The starting design is a 124-residue nanobody modelled against a Cro/CI family transcriptional regulator from Bacillaceae.

Target sequence: MDKKTVLLLNVEEHLKRMGWTQKELAKRLGKSKDYVSTLKRAKHINLEVAGKLMDVFDLNSLDELFLVAKVDDKNKEK

Starting nanobody: DVQLVESGGGLVQPGGSLRLSCAYSGSGIIVNWVDWYRQAPGKERELVAGIDLLNDDPADSTNYADSVKGRFTISRDSAKNTVYLQMNSLKPEDTAVYYCNALVKLRGRYYIYWGQGTQVTVSS

Folding the sequences together gives this model.
Amino acid sequence: MDKKTVLLLNVEEHLKRMGWTQKELAKRLGKSKDYVSTLKRAKHINLEVAGKLMDVFDLNSLDELFLVAKVDDKNKEK
Amino acid sequence: DVQLVESGGGLVQPGGSLRLSCAYSGSGIIVNWVDWYRQAPGKERELVAGIDLLNDDPADSTNYADSVKGRFTISRDSAKNTVYLQMNSLKPEDTAVYYCNALVKLRGRYYIYWGQGTQVTVSS
């Protein structure tokens, strides 16, 4: 088994569910649109930010915040 | 099987332009986003631009690294299963191997695929 498991923030699914733009999420976080753009690709997140996202998206379980992906990379990088 | 194939790299003088293509293929796939990364010799791979393919608002679906804003434009042609990176006003600092990277949903599971890369060289 040589495929790596990665966790990604599932921000786009929750934006779609709420009917929000990235600008709307930025407003609710007290952050810039650029900050929100980087969240979608974040490889690291502190627990305080995760908690804030759960509050903003009204989530009841931490696993709702993530999606699980397998890396299928012939070069075995990122 | 899922494939990402980059094309369009080459040698160009400073101030020149190139358009990279990332063609994606696979039966039964949904591509959530496509990103362009680049890696120069001796440097870490870095995100250049991204596009969310499930978001059909152009102003809300794209993002760029600060170093390329105003010079590079990411776009899509969904009928051709292709994402483009238009690179204008190229600088020697843009020299790198450029990779496309995609989040793909296939048979209920998510996968991240990388292309093989295409070399862009900016030199006089």

Numbering runs sequentially along each chain, not by an antibody scheme. The nanobody sits across two patches. Its Trp33 and Asp35 in CDR1 and Asp52 in CDR2 gather around the target's helical Lys40 and Arg41. Meanwhile, CDR3 lies alongside a target strand, where binder Tyr110 and Ile112 form backbone hydrogen bonds with target Lys70 and Asp72.

The structures are computed rather than measured, as is every verdict on whether binding strengthens, weakens or holds. Each round makes substitutions in the baseline, the best design so far.

## Round 1: Positions 35 and 110

What does Asp35Glu + Tyr110Ile do, across CDR1 and CDR3?

Result: Predicted affinity falls sharply. The longer Glu35 keeps the salt bridge to target Arg41 and adds one to target Lys43. Ile110, like the tyrosine, lies against target Leu67 and Ala69 and keeps its backbone bond. These contacts do not explain the drop, and neither substitution can be blamed alone.

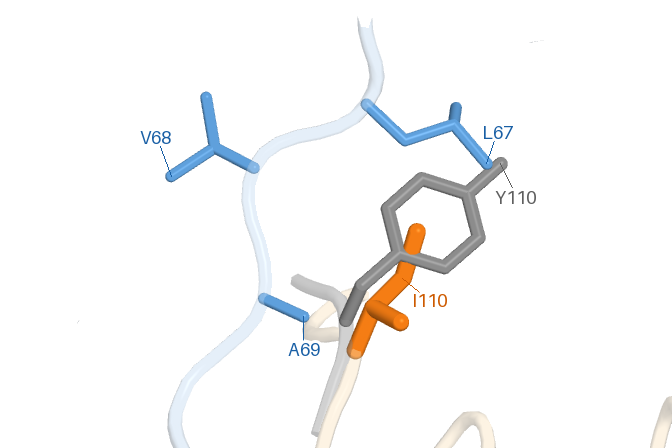
Tyr110Ile, with the old side chain in gray, the new one in orange, and target Leu67, Val68 and Ala69 in blue. Here and below, any dashes link polar atoms that lie close in one sampled model; the description keeps to bonds found in a majority of the models.

## Round 2: Position 50

How does Gly50Arg fare in CDR2?

Result: The design ranks about the same, and the baseline stays. Glycine only grazes target Arg41, whereas arginine rests against it, bringing two positive charges together. Added contact and repulsion may roughly cancel.

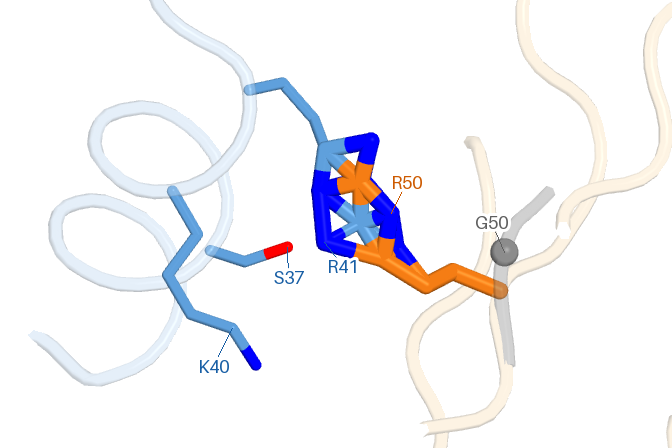
Gly50Arg beside target Ser37, Lys40 and Arg41.

## Round 3: Positions 35 and 103

What follows from Asp35Leu + Leu103Lys, in CDR1 and CDR3?

Result: This variant is expected to be a weaker binder. Leu35 still touches target Arg41 but cannot form the aspartate's salt bridge. Lys103 keeps the leucine's contacts with target Leu8 and Leu67 and adds a bridge to target Glu12. Losing the acid could be costly, as could placing a charge among leucines, but the pair cannot separate these effects.

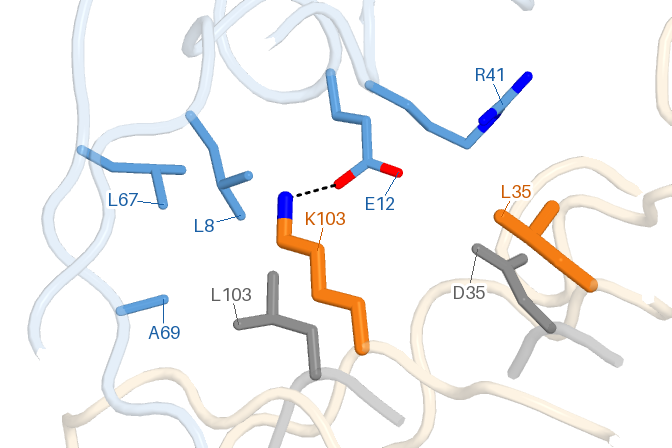
Asp35Leu + Leu103Lys with target Leu8, Glu12, Arg41, Leu67 and Ala69.

## Round 4: Position 54

What happens when Leu54Glu adds an acid to CDR2?

Result: Predicted affinity holds about level, so leucine stays. A faint contact with target Lys16 becomes a salt bridge, while the binder's framework Arg45 loses its bridge to target Glu77. One may offset the other, and solvent-exposed charge pairs often contribute little anyway.

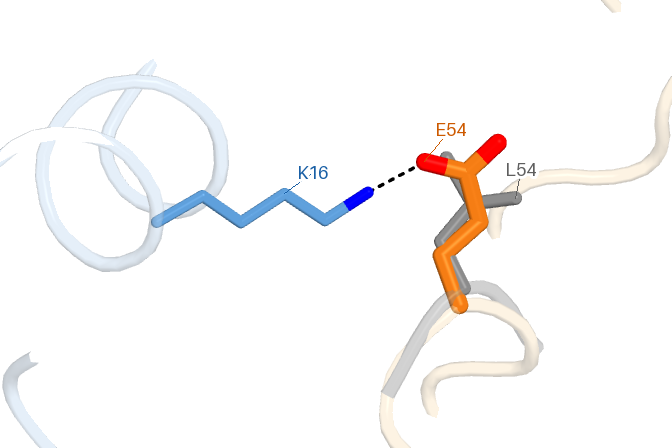
Leu54Glu next to target Lys16.

## Round 5: Positions 32 and 33

How does the design respond to Asn32Asp + Trp33Phe in CDR1?

Result: It ranks better and becomes the baseline. Asn32 has no steady partner, but Asp32 forms a salt bridge with target Lys40, despite lying near the target's negative Glu12. The smaller Phe33 ring meets both target Lys40 and Arg41, where tryptophan meets only Arg41. Nearby, binder Leu54 settles against target Glu12.

An acid for the charged tips and a ring for the hydrocarbon stems plausibly suit this basic patch, though neither substitution can claim the gain alone.

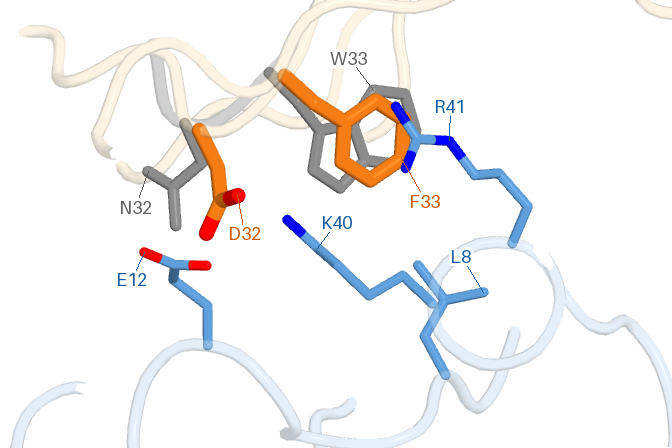
Asn32Asp + Trp33Phe among target Leu8, Glu12, Lys40 and Arg41.

## Round 6: Position 54 again

Where does Leu54Thr, in CDR2, leave the new baseline?

Result: The variant ranks lower. Threonine trades the leucine's contact with target Glu12 for a backbone hydrogen bond to target Lys16. Binder Asp52 also loses its hydrogen bond to target Gln22 and its bridge to target Arg41, suggesting that leucine now helps position the loop.

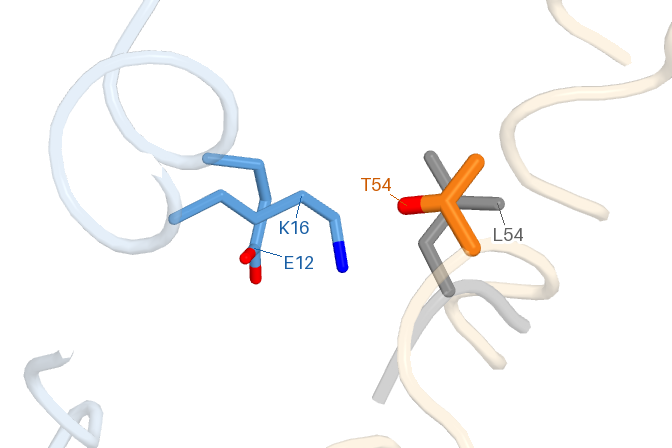
Leu54Thr with target Glu12 and Lys16.

## Round 7: Position 113

Does Tyr113Lys in CDR3 change the prediction?

Result: The two designs are about equal by the score, and tyrosine is retained. The ring's contact with target Asp72 gives way to a salt bridge, which apparently serves about as well.

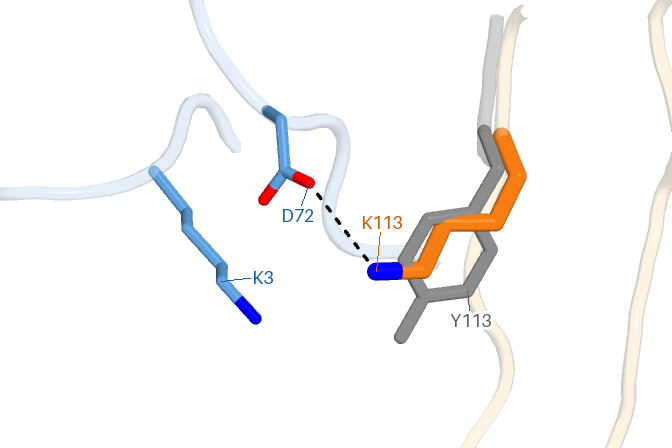
Tyr113Lys near target Lys3 and Asp72.

## Round 8: Position 111

What is the effect of Tyr111Pro in CDR3?

Result: The design ranks far worse. Tyr111 leans on target Lys70, but the proline variant cannot be placed reliably on the target, so its contacts are unknown. Proline restricts the backbone and lacks an amide hydrogen, and it may distort the strand pairing made by the residues on either side.

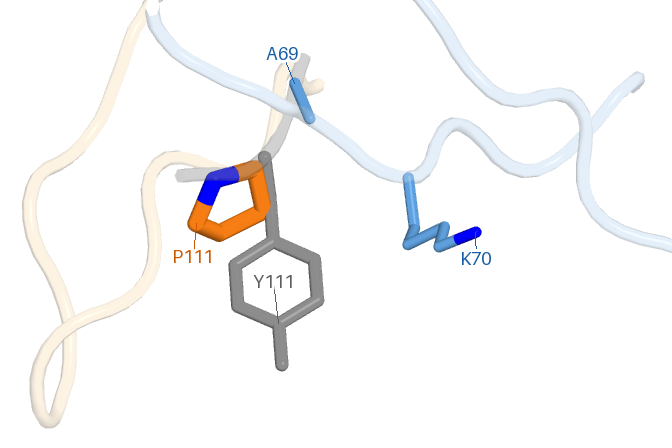
Tyr111Pro alongside target Ala69 and Lys70.

## Round 9: Positions 33 and 112

What comes of Phe33Gln + Ile112His, which makes CDR1 and CDR3 more polar?

Result: A much weaker binder is expected. Gln33 only brushes target Arg41, giving up the ring's hold on the basic patch, and binder Asp32 loses its bridge to target Lys40. His112 keeps the backbone bonds and the contact with target Val71, but exchanges target Val6 and Ala69 for Leu8. Lost nonpolar contact at either site could be responsible.

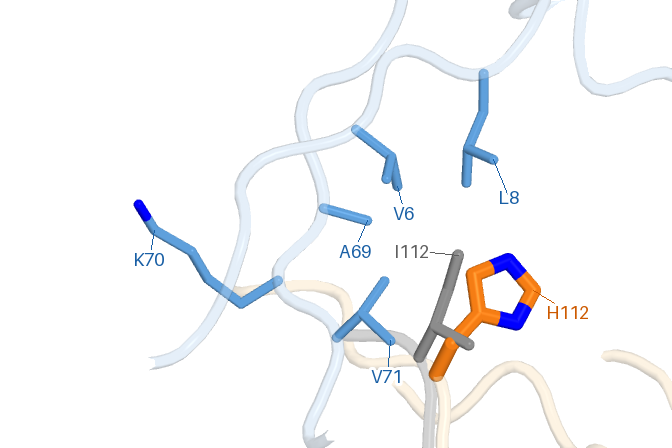
Ile112His amid target Val6, Leu8, Ala69, Lys70 and Val71.

## Round 10: Positions 50 and 54

How does Gly50Ser + Leu54Phe play out in CDR2?

Result: Predicted affinity falls. Like glycine, Ser50 hardly reaches the target. Phe54 lies against target Lys16 instead of Glu12, and binder Asp52 no longer nestles against target Lys40. The shift resembles that seen with threonine, which points toward position 54 without clearing the serine.

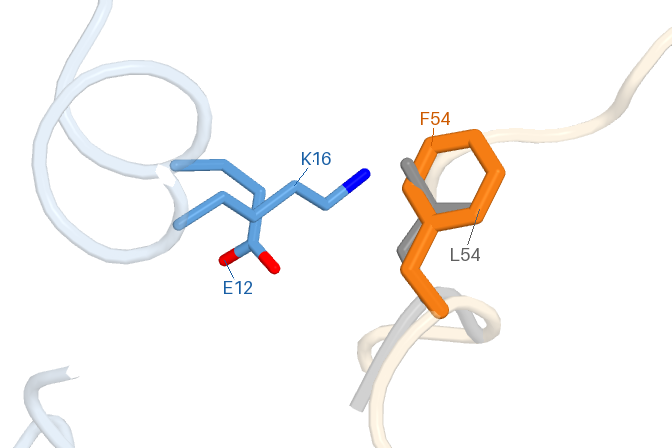
Leu54Phe with target Glu12 and Lys16.

## Round 11: Position 52

What does Asp52Ser mean for CDR2?

Result: The variant is inferior by the score. Aspartate bridges to target Lys40 and Arg41 and hydrogen-bonds to target Gln22, while serine offers just a hydrogen bond to target Glu12. Since this substitution comes alone, it is good evidence that an acid suits the spot.

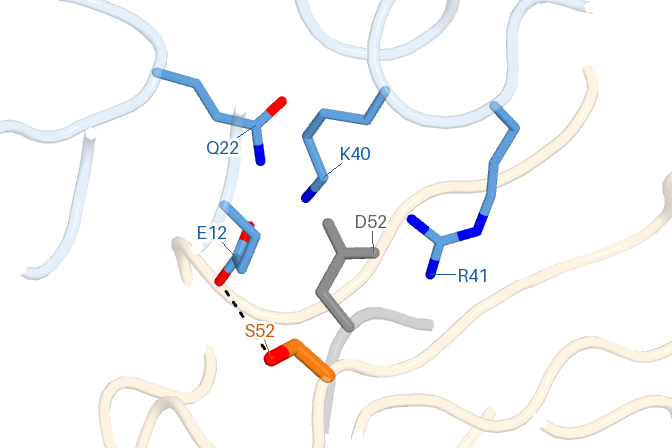
Asp52Ser among target Glu12, Gln22, Lys40 and Arg41.

## Round 12: Position 106

How does Leu106Val in CDR3 compare?

Result: Predicted affinity is essentially unchanged, and the baseline stands. Neither side chain makes lasting contact with the target, which probably explains the indifference.

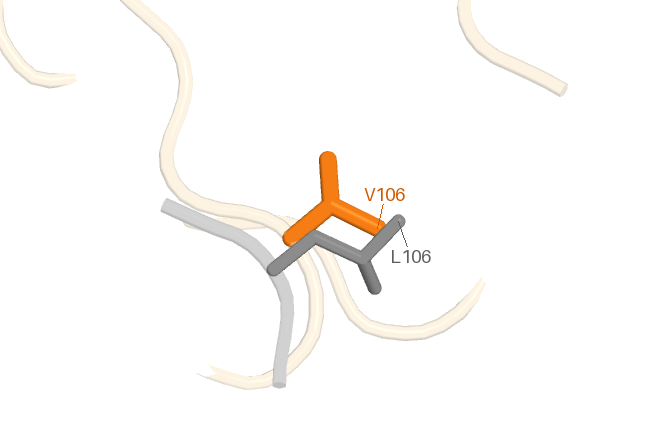
Leu106Val, with no target residue close enough to draw.

## Round 13: Position 112

What happens with Ile112Trp on the CDR3 strand?

Result: The design ranks far lower. Isoleucine fits against target Val6, Ala69 and Val71. Tryptophan keeps both valines and reaches target Leu8, but loses target Ala69 and the backbone bond to target Asp72. Binder Leu103 also parts from target Leu67. The bulky ring seems to disturb the strand pairing, so shape appears to matter here as well as hydrophobicity.

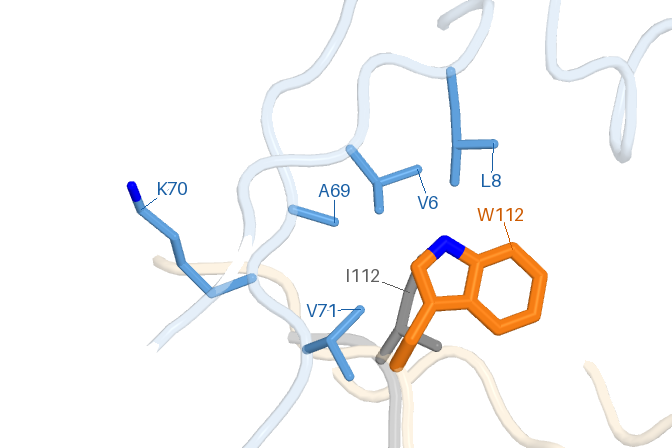
Ile112Trp amid target Val6, Leu8, Ala69, Lys70 and Val71.

## Round 14: Position 55

What does Asn55Asp do in CDR2?

Result: Predicted affinity rises, and the substitution joins the baseline. Asparagine only skims target Glu12 and Gln22, whereas aspartate sits against Gln22 and hydrogen-bonds to its backbone, a role that binder Asp60 gives up. The backbone of binder Ile51 also gains a bond to target Arg41. A carboxylate is a strong hydrogen-bond acceptor and may seat the whole loop better.

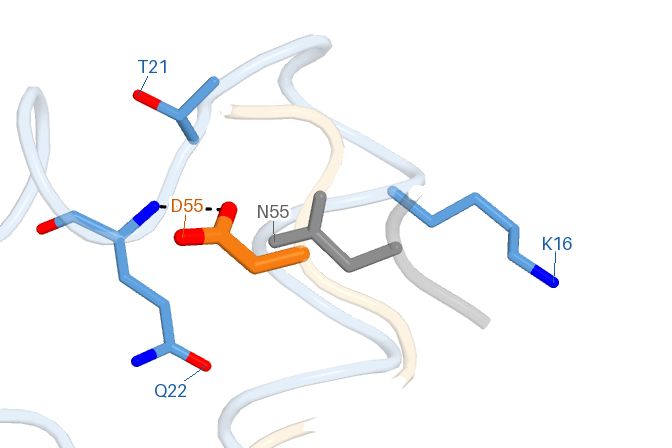
Asn55Asp beside target Lys16, Thr21 and Gln22.

## Round 15: Positions 110 and 113

How does CDR3 take Tyr110Phe + Tyr113Ser?

Result: The variant ranks about level and is not carried forward. Phe110 loses the tyrosine's hydrogen bond to target Glu13 but keeps the backbone bond and the contacts with target Leu67 and Ala69. Ser113 scarcely reaches target Asp72. Salt bridges from binder Asp52 to target Lys40 and from binder Lys105 to target Glu13 also vanish, suggesting that some polar contacts are dispensable.

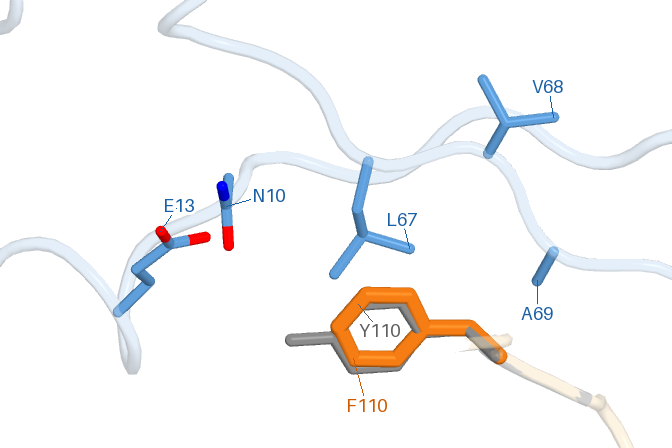
Tyr110Phe with target Asn10, Glu13, Leu67, Val68 and Ala69.

## Round 16: Positions 32 and 55

What if Asp32Trp + Asp55Tyr puts aromatic rings in CDR1 and CDR2?

Result: The design ranks worse, so both aspartates stay. Trp32 touches target Glu12, Glu13 and Leu67 but forfeits the bridge to target Lys40. Tyr55 hydrogen-bonds to target Glu12 and Lys40 instead of the Gln22 backbone, and binder Ile51 and Asp52 lose hydrogen bonds. The added surface apparently fails to replace well-placed acids, though the cost cannot be assigned to either site.

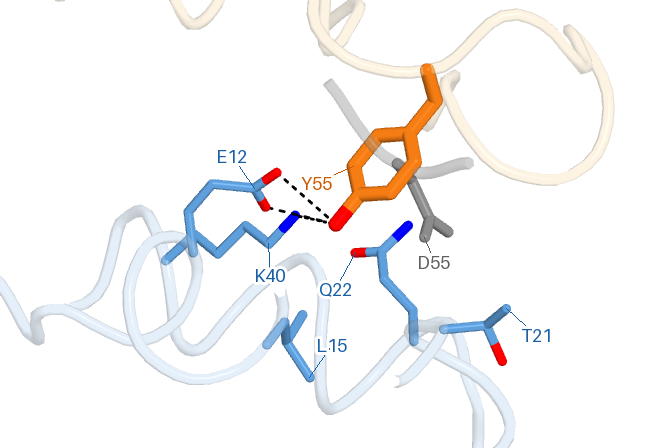
Asp55Tyr among target Glu12, Leu15, Thr21, Gln22 and Lys40.

## What this target wants

The best design carries Asn32Asp + Trp33Phe + Asn55Asp. It ranks far better than the start, and its interface is predicted with moderate confidence.

Final nanobody: DVQLVESGGGLVQPGGSLRLSCAYSGSGIIVDFVDWYRQAPGKERELVAGIDLLDDDPADSTNYADSVKGRFTISRDSAKNTVYLQMNSLKPEDTAVYYCNALVKLRGRYYIYWGQGTQVTVSS

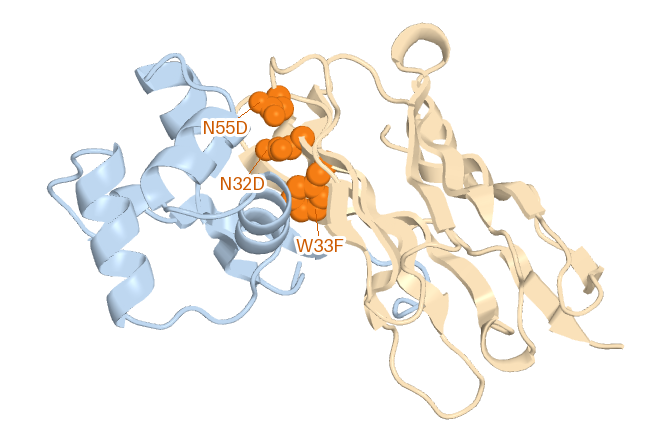
The final complex, with the target in pale blue, the binder in pale orange and the side chains that differ from the start as orange spheres.

Around target Lys40 and Arg41, the predictions favor acids at binder positions 32, 35 and 52, together with phenylalanine at 33. Of these, only Asp52 is tested alone. They also favor Asp55 at the backbone of target Gln22, and leucine at binder position 54 once it rests against target Glu12.

Along the target strand, they favor an undisturbed CDR3 backbone, with the compact, nonpolar Ile112 against target Val6, Ala69 and Val71. Binder Leu103 and an aromatic ring at 110 cover target Leu67, although the evidence for both comes from paired substitutions. Binder positions 50, 106 and 113 each tolerate a single substitution with little predicted effect.

The predictions argue against proline at 111, tryptophan at 112, and removing the acids that face the basic patch. An extra salt bridge does not by itself promise higher predicted affinity: the favored designs combine matched charges with snug side chains and intact backbone pairing.